# A nanobody against a cyanobacterial response regulator receiver protein

An exposed helix that mixes oily and charged side chains poses a chemical problem: a binder has to cover the hydrophobic patch without stranding the neighboring charges away from water. That was the setting for this 126-residue nanobody, modelled against a response regulator receiver protein from Cyanophyceae. All structures and binding effects here were computed and would need confirming by experiment.

Target sequence: MKQILVIDDDAGIRDIIRFSLIALTDWNVLTAASGEEGLTIAYLHQPDAILLDMMMPNMDGAMTFEQLQVNEQTCNIPTILLTAKASPSEQLLKQGIKGWIVKPFKAKLLAAQIRAILHWQ

Starting nanobody: QVQLQESGGGLVQAGGSLRLSCAASERTFSITTQGWFRQGPGKEREFAAAISWSSASIYYADSVKGRFTISRDNDKNTVYLQMNSLKPDDTAVYYCAALVVTSTDFSGVTKSRVYWGQGTQVTVSS

In silico complex, binder last:
């Protein structure tokens, strides 16, 4: 049973992602409202993957991903970005993100997109 | 355990309207999100609409946006789906679903589960 951490400062987006994934899969979904909270949860709960929003106040997605990568306890957790842009920056690709999902995303497709990016069954 | 009761399905001509209702059991304070999924003939179950109880945020699938309106009545623990301008492609079993927080740890991290209604058939004839 997979466990996904969703890091997004928008409560409505967290709610719909959690609703959609739990409704359509057997996954557990954890949520974080900030990059800082997300780092703590990733360390303590060791999710199988992270969905990381790019646009957050104070600690944005790029900063959060950098901190995930420098911590040996979280650097191997596969991370997928949620972004309004068609593709992430070259720097984020070089840092090792596993993929990205363009916002606005389709709730019906979210689980399938995650499976495809991470090569999950 | 949350129990959900749907009503309001039926047969309607294309262009017509229906209103679905989903009443939740008395334990609604643990429900964070409630909404509707649908499953058409030979298709997988798909998201249609949802409303957050805590934030009042509302979400629609692209295929229903502008035609369907989700709303809630807190006094009756009920969520409604007003379906206007119905098309034959809207024919499906409509399932009410509720996301319930099942645990919160000392750090405030929550785990959740989705509960389902029995489903109600909506048929849109040409």
């Amino acid at each position: 049973m997979k466990q996904i951490l969703v890091i997004d400062d928008d409560a409505g987006i967290r709610d719909i992602i959690r609703f959609s994934l739990i409704a359509l899969t057997d996954w557990n979904v954890l949520t974080a409202a900030s990059g800082e909270e997300g780092l703590t949860i990733a360390y303590l709960h060791q999710p199988d993957a992270i969905l990381l929003d790019m646009m957050m106040p104070n600690m944005d997605g790029a900063m959060t991903f950098e901190q995930l990568q420098v911590n040996e306890q979280t650097c191997n957790i596969p991370t997928i970005l949620l972004t309004a842009k068609a593709s992430p920056s070259e720097q984020l690709l070089k840092q090792g993100i596993k993929g990205w999902i363009v916002k606005p995303f389709k709730a019906k497709l979210l689980a399938a997109q995650i499976r495809a990016i991470l090569h999950w069954q | 355990q949350v129990q959900l009761q749907e009503s309001g399905g039926g047969l309607v001509q294309a262009g017509g309207s229906l209103r679905l209702s989903c009443a939740a059991s008395e334990r609604t304070f643990s429900i964070t999100t409630q909404g509707w999924f649908r499953q058409g003939p030979g298709k997988e179950r798909e998201f249609a609409a949802a409303i957050s109880w805590s934030s009042a945020s509302i979400y629609y699938a692209d295929s229903v946006k502008g035609r369907f309106t989700i709303s809630r009545d807190n006094d009756k623990n009920t969520v409604y789906l007003q379906m206007n301008s119905l098309k034959p492609d809207d024919t499906a079993v409509y399932y009410c679903a509720a996301l319930v927080v099942t645990s919160t740890d000392f750090s405030g991290v929550t785990k959740s589960r989705v509960y389902w209604g029995q489903g109600t058939q909506v048929t849109v004839s040409s």

Residues are numbered sequentially along each chain, not by an antibody scheme. In the starting model, the nanobody's CDRs and framework residues Phe37 and Phe47 surrounded target Phe19, which sat between the charged Asp15 and Arg18 and the hydrophobic Ile22, Ala23 and Leu24. Every mutation was in the nanobody. Each mutant was built on and compared with the reference, meaning the best design up to that point.

## Asp15 and the Phe105 loop

The first mutant was Thr32Asn in CDR1, where the threonine had only grazed target Asp15 and Arg18. The predicted effect was positive, and the mutant became the reference. Asn32 hydrogen-bonded to Asp15, probably because its amide carried a donor farther from the backbone than the threonine hydroxyl had. This apparently outweighed the loss of contact between nanobody Val114 and target Phe19.

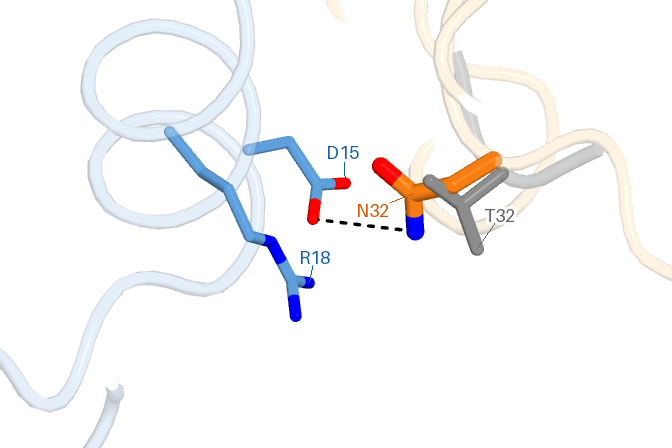
Thr32Asn beside target Asp15 and Arg18, with the old side chain in gray, the new one in orange and target residues in blue. Each close-up shows one of several predicted models, with close polar atoms joined by dashes; some don't hold up in repeat predictions, and the text doesn't count them.

Tyr59Lys/Ser112Gly followed. In CDR2, Tyr59 had rested on target Gly12 and Ile16 and hydrogen-bonded to the backbone of Gly12 and Ile13, while Ser112 in CDR3 had brushed Arg18 and Ile22. The pair came out ahead in the prediction, and both mutations were carried forward. Lys59 lay against Ile16 and Phe105 and hydrogen-bonded to the Phe105 backbone, while Gly112 hardly met the target. Lysine's hydrocarbon stem and polar tip plausibly suited this mixed surface, although neither mutation was tried alone.

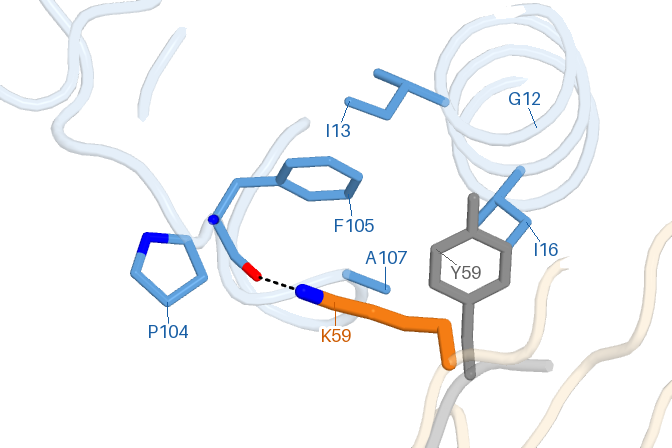
Tyr59Lys among target Gly12, Ile13, Ile16, Pro104, Phe105 and Ala107.

## Around Phe19 and Asp15

Ala50Val/Val114Thr altered a CDR2 alanine that touched target Phe19 and a CDR3 valine that covered Ile22 and Ala23. Computed binding went down sharply, and no reliable complex emerged. Valine may have crowded Phe19, or threonine may have placed a hydroxyl against a nonpolar patch.

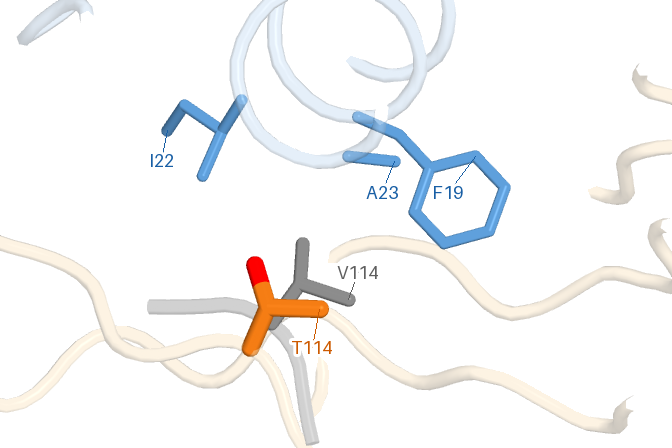
Val114Thr laid onto the reference pose, with target Phe19, Ile22 and Ala23.

In Ser52Gly/Ser54Arg, both of the original CDR2 serines had hydrogen-bonded to target Asp15. This mutant underperformed in silico. Gly52 barely reached the aspartate, and Arg54 found no stable partner despite its complementary charge. Nanobody Ser55 picked up a hydrogen bond to Asp15, but that apparently did not make up for the losses.

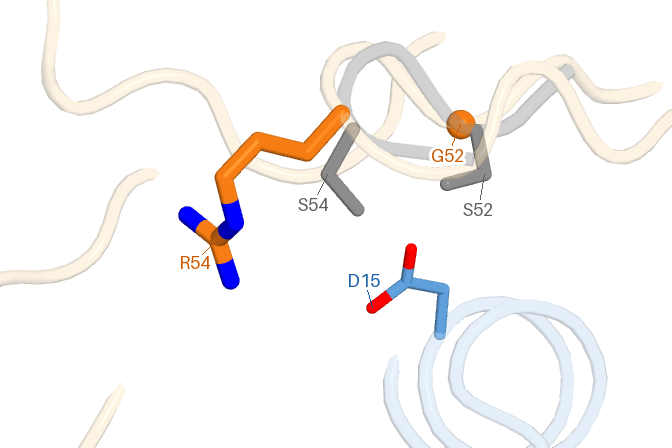
Ser52Gly and Ser54Arg near target Asp15.

Thr33Ile/Gly112Ser replaced a CDR1 threonine lying against target Phe19 and restored the original serine where glycine had skimmed Ile22. The predicted effect was strongly negative. Ile33 touched Asp15 as well as Phe19, and nanobody Asn32 traded its hydrogen bond to Asp15 for one to Arg18. Ser112 made only glancing contacts. The larger isoleucine may have disturbed the polar network around the aspartate, though the serine's part could not be separated.

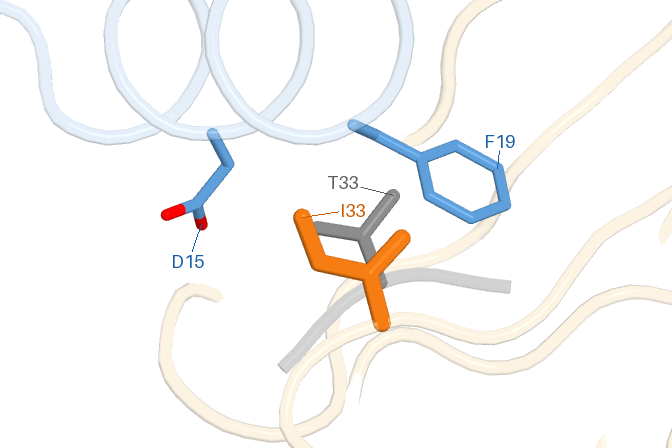
Thr33Ile against target Asp15 and Phe19.

Ala97Gly removed a single CDR3 methyl group that had pressed on target Phe19. It was predicted to be harmful. Gly97 scarcely touched the ring, and nanobody Phe47 also lost contact with it, although Val114 regained some. The methyl probably filled part of a snug pocket, and glycine may also have loosened the base of the loop.

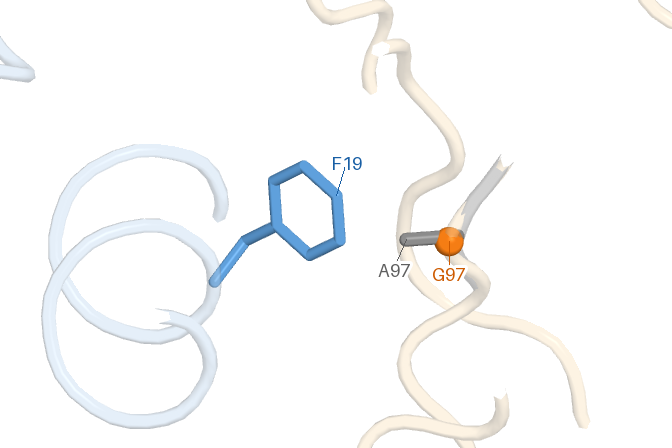
Ala97Gly next to target Phe19.

## The CDR2 edge, Phe19 and Arg18

Ser57Ala took the hydroxyl off a CDR2 residue that sat against target Gly12. The change was predicted to be harmless but brought no gain, so serine stayed. Ala57 kept the same contact, suggesting that the hydroxyl mattered little there.

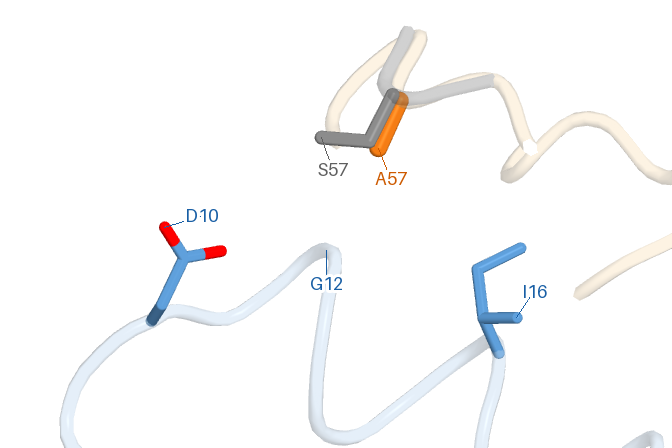
Ser57Ala with target Asp10, Gly12 and Ile16.

Ser54His replaced one of the hydrogen-bond donors to target Asp15. Computed binding was essentially unchanged, and the reference was kept. His54 made no lasting contact, so this particular bond seemed dispensable, perhaps because nanobody Asn32 and Ser52 still served the carboxylate.

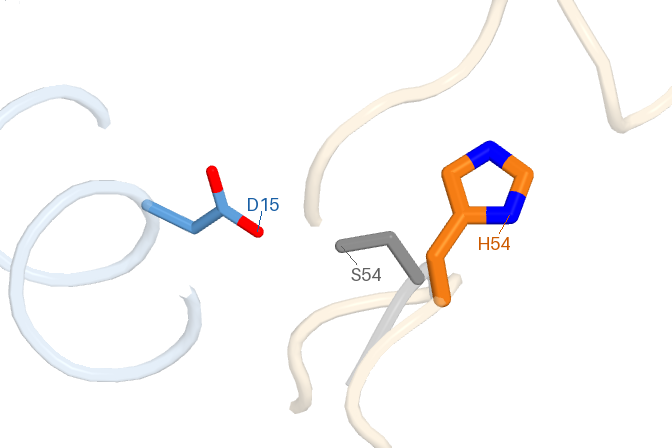
Ser54His near target Asp15.

Gly35Glu/Ser57Asp introduced acids at a CDR1 glycine that just reached target Phe19 and at the serine over Gly12. The mutant came out far behind in the prediction, without a dependable pose. Glu35 would probably have forced bulk and charge into the Phe19 pocket, while Asp57 would have approached the like-charged target Asp10.

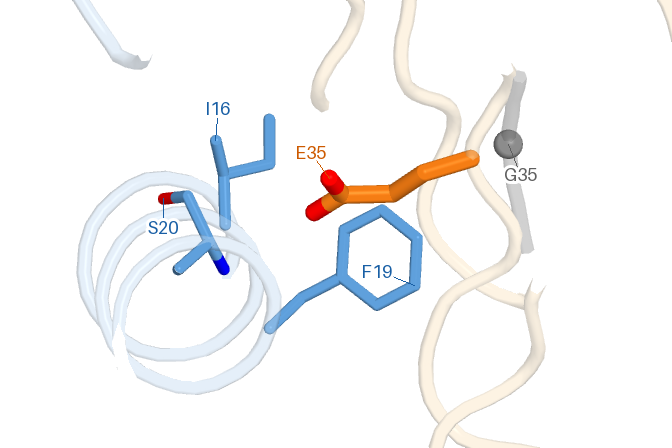
Gly35Glu laid onto the reference pose, with target Ile16, Phe19 and Ser20.

Next came Gln34Pro/Thr110Gln. Gln34 in CDR1 had been marginal to target Phe19, and Thr110 in CDR3 had hydrogen-bonded to Arg18. The pair was predicted to be very harmful, and the binding mode became uncertain. Proline, which lacks a backbone NH, could have distorted the strand beside the pocket, and glutamine may have been too long to reproduce the threonine's bond.

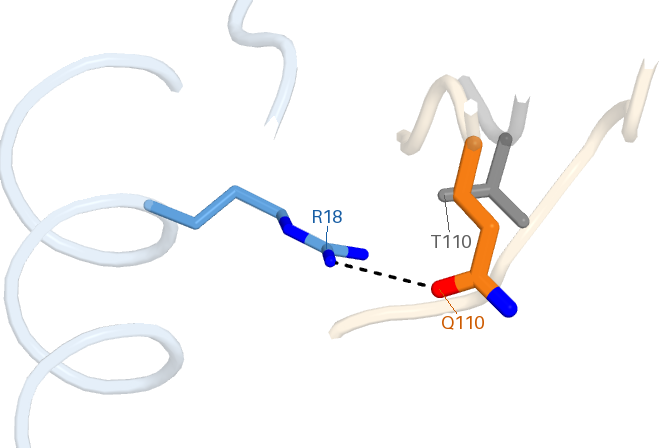
Thr110Gln beside target Arg18.

Ser52Met/Val101Phe enlarged a serine that hydrogen-bonded to target Asp15 and a CDR3 valine that leaned on Arg18. It underperformed badly in silico. Met52 touched Gly12 and Asp15 but offered no hydrogen bond, and Phe101 merely kept the Arg18 contact. Nanobody Ser57 and Lys59 lost their packing on Gly12 and Phe105, respectively, suggesting that added bulk had shifted CDR2.

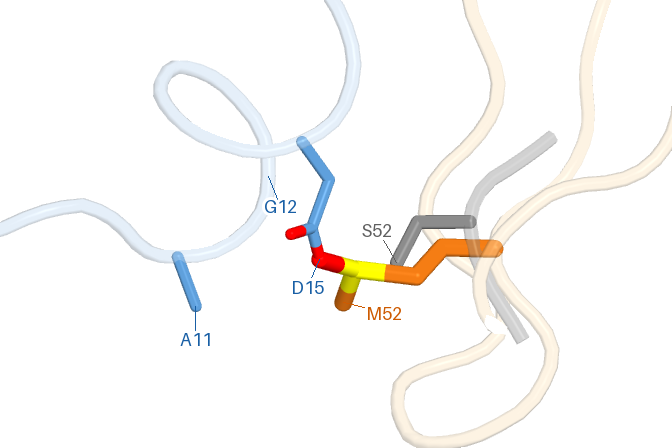
Ser52Met with target Ala11, Gly12 and Asp15.

## Phe19 and the Asp10 end of the helix

Thr33Ile/Gly112Lys again changed the threonine on target Phe19 and the glycine near Ile22. Computed binding fell steeply, and the model settled on no convincing complex. Both mutants containing Ile33 had now fared poorly, which was consistent with crowding, but both had also given up Gly112.

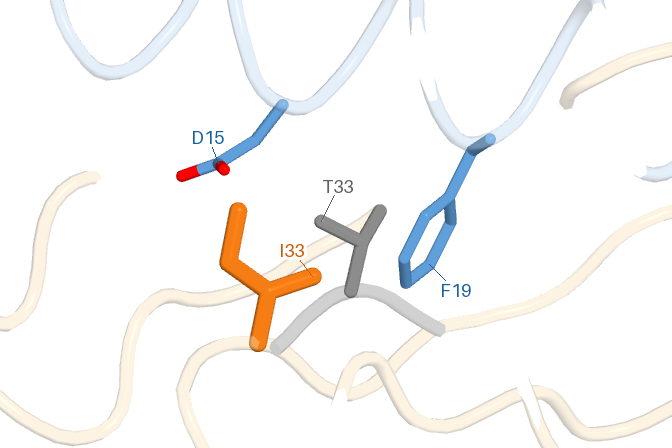
Thr33Ile near target Asp15 and Phe19.

Thr33Arg/Leu99Phe paired a change at that threonine with one at a CDR3 leucine spanning target Arg18 and Phe19. The predicted effect was severely negative, with no trustworthy pose. Arginine might in principle have paired with Asp15, but two larger side chains probably could not fit around Phe19, and the new charge would also have been near Arg18.

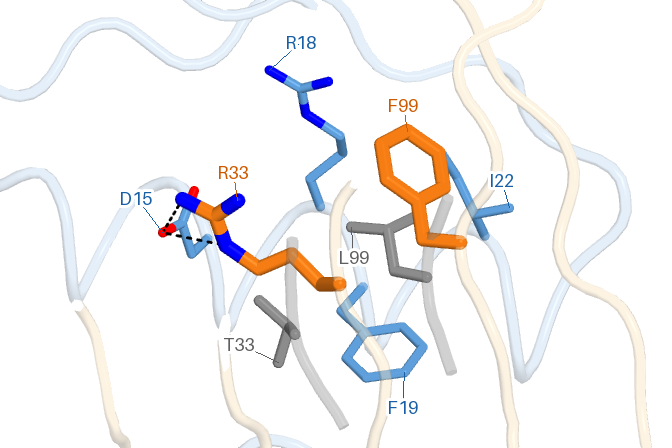
Thr33Arg and Leu99Phe among target Asp15, Arg18, Phe19 and Ile22.

In Ser55Asp/Ser57Asp, the first serine had lightly touched target Ala11, Gly12 and Asp15, and the second had rested on Gly12. This mutant finished far behind in the prediction. Asp55 contacted Ala11 and hydrogen-bonded to the Gly12 backbone, but both new carboxylates lay close to target Asp10. Repulsion was the likely cost, and nanobody Phe47 also came away from Phe19.

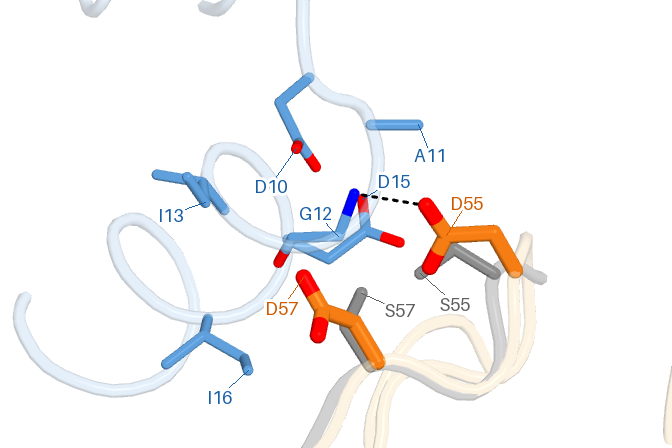
Ser55Asp and Ser57Asp with target Asp10, Ala11, Gly12 and Asp15.

Ser57Asn/Gly112Trp enlarged the small residues facing target Gly12 and Ile22. Computed binding dropped heavily, and the nanobody could not be placed with confidence. Asparagine carried no charge, so a steric problem at either site, or lost flexibility in CDR3, seemed more plausible than repulsion.

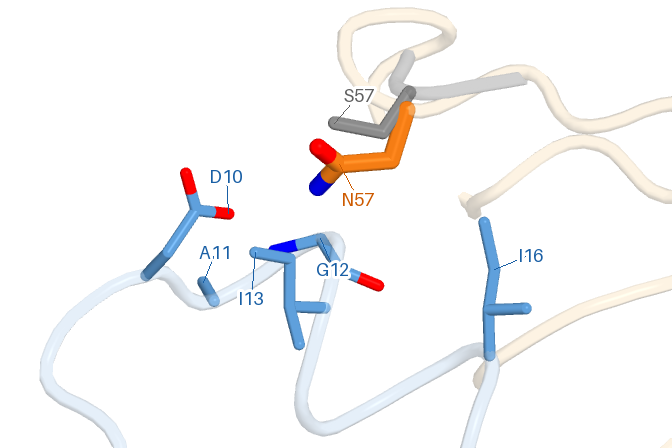
Ser57Asn laid onto the reference pose, with target Asp10, Gly12, Ile13 and Ile16.

## The rim and the central helix

Trp53Leu/Lys111Ile changed a CDR2 residue and a CDR3 residue, neither of which had held a steady contact with the target. The mutant outperformed the reference in silico and replaced it. Leu53 still made no stable contact, and Ile111 only brushed target Asn28, so the contacts did not explain the gain.

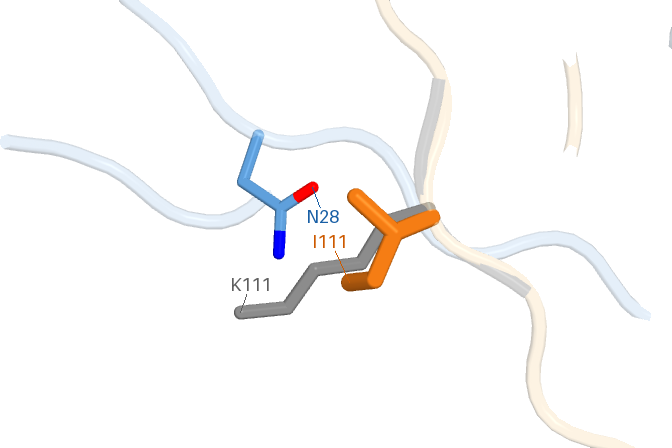
Lys111Ile near target Asn28.

Ser57Val/Ala98Ile was built on this new reference. The serine had lain on target Gly12, and the CDR3 alanine had barely met Phe19. The predicted effect was negative. Val57 reached Ile13 and Ile16 as well as Gly12, while Ile98 stayed peripheral. However, nanobody Ser52 lost its hydrogen bond to Asp15 and Phe47 left Phe19, so the extra packing seemed to come at the expense of more useful contacts.

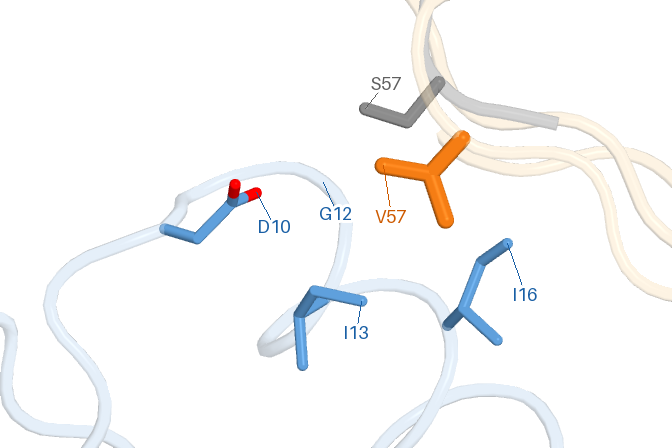
Ser57Val with target Asp10, Gly12, Ile13 and Ile16.

Thr33Asp/Ser54Asn changed the threonine against target Phe19 and a serine bonded to Asp15. It was predicted to be highly harmful and gave no credible pose. Since histidine had been tolerated at nanobody position 54, suspicion fell mainly on Asp33, which would have put a negative charge beside both the aromatic ring and Asp15.

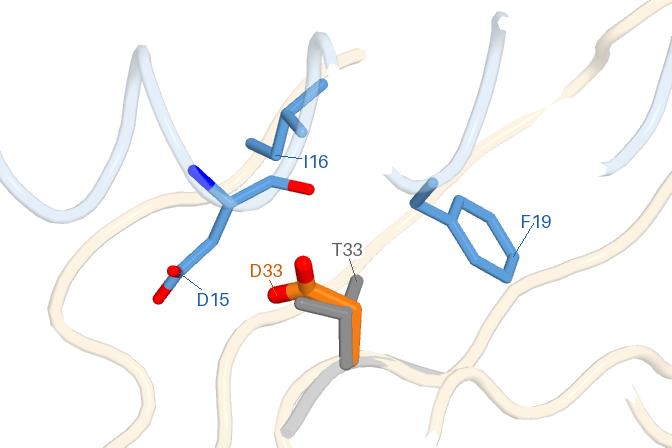
Thr33Asp laid onto the reference pose, with target Asp15, Ile16 and Phe19.

## The interface as a whole

The best design was Thr32Asn/Trp53Leu/Tyr59Lys/Lys111Ile/Ser112Gly. It had a confidently modelled interface and came out far ahead of the starting nanobody in the prediction.

Final nanobody: QVQLQESGGGLVQAGGSLRLSCAASERTFSINTQGWFRQGPGKEREFAAAISLSSASIKYADSVKGRFTISRDNDKNTVYLQMNSLKPDDTAVYYCAALVVTSTDFSGVTIGRVYWGQGTQVTVSS

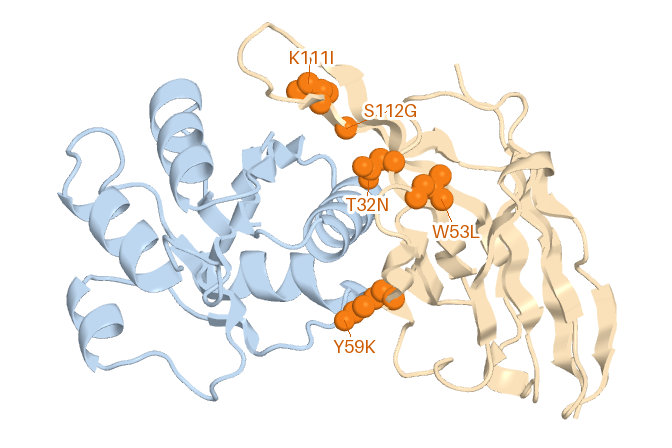
The final complex, with the target in pale blue, the nanobody in pale orange and side chains that differ from the start as orange spheres.

The predictions favored a close-fitting, uncharged pocket for target Phe19, formed by nanobody Thr33, Phe37, Phe47, Ala50, Ala97 and Leu99, with Val114 and Trp116 covering the adjacent nonpolar surface. Removing the Ala97 methyl was unfavorable, and so was every paired mutant that added bulk or charge to this pocket.

Around that core, the favored design offered target Asp15 compact, neutral donors at Asn32 and Ser52, with Ser54 apparently optional. Target Arg18 was met by hydrogen bonds from Thr110 and packing from Leu99 and Val101. Nanobody Lys59 bridged Ile16 and the Phe105 loop, while framework Glu46 and Asp62 formed salt bridges with target Lys108 and Lys106, respectively.

The predictions also favored serine or alanine at nanobody position 57 and, less certainly, glycine at 112. They argued against acids near target Asp10 or Asp15, and against larger side chains that gained contact at the cost of the Phe19 packing or the Asp15 hydrogen bonds.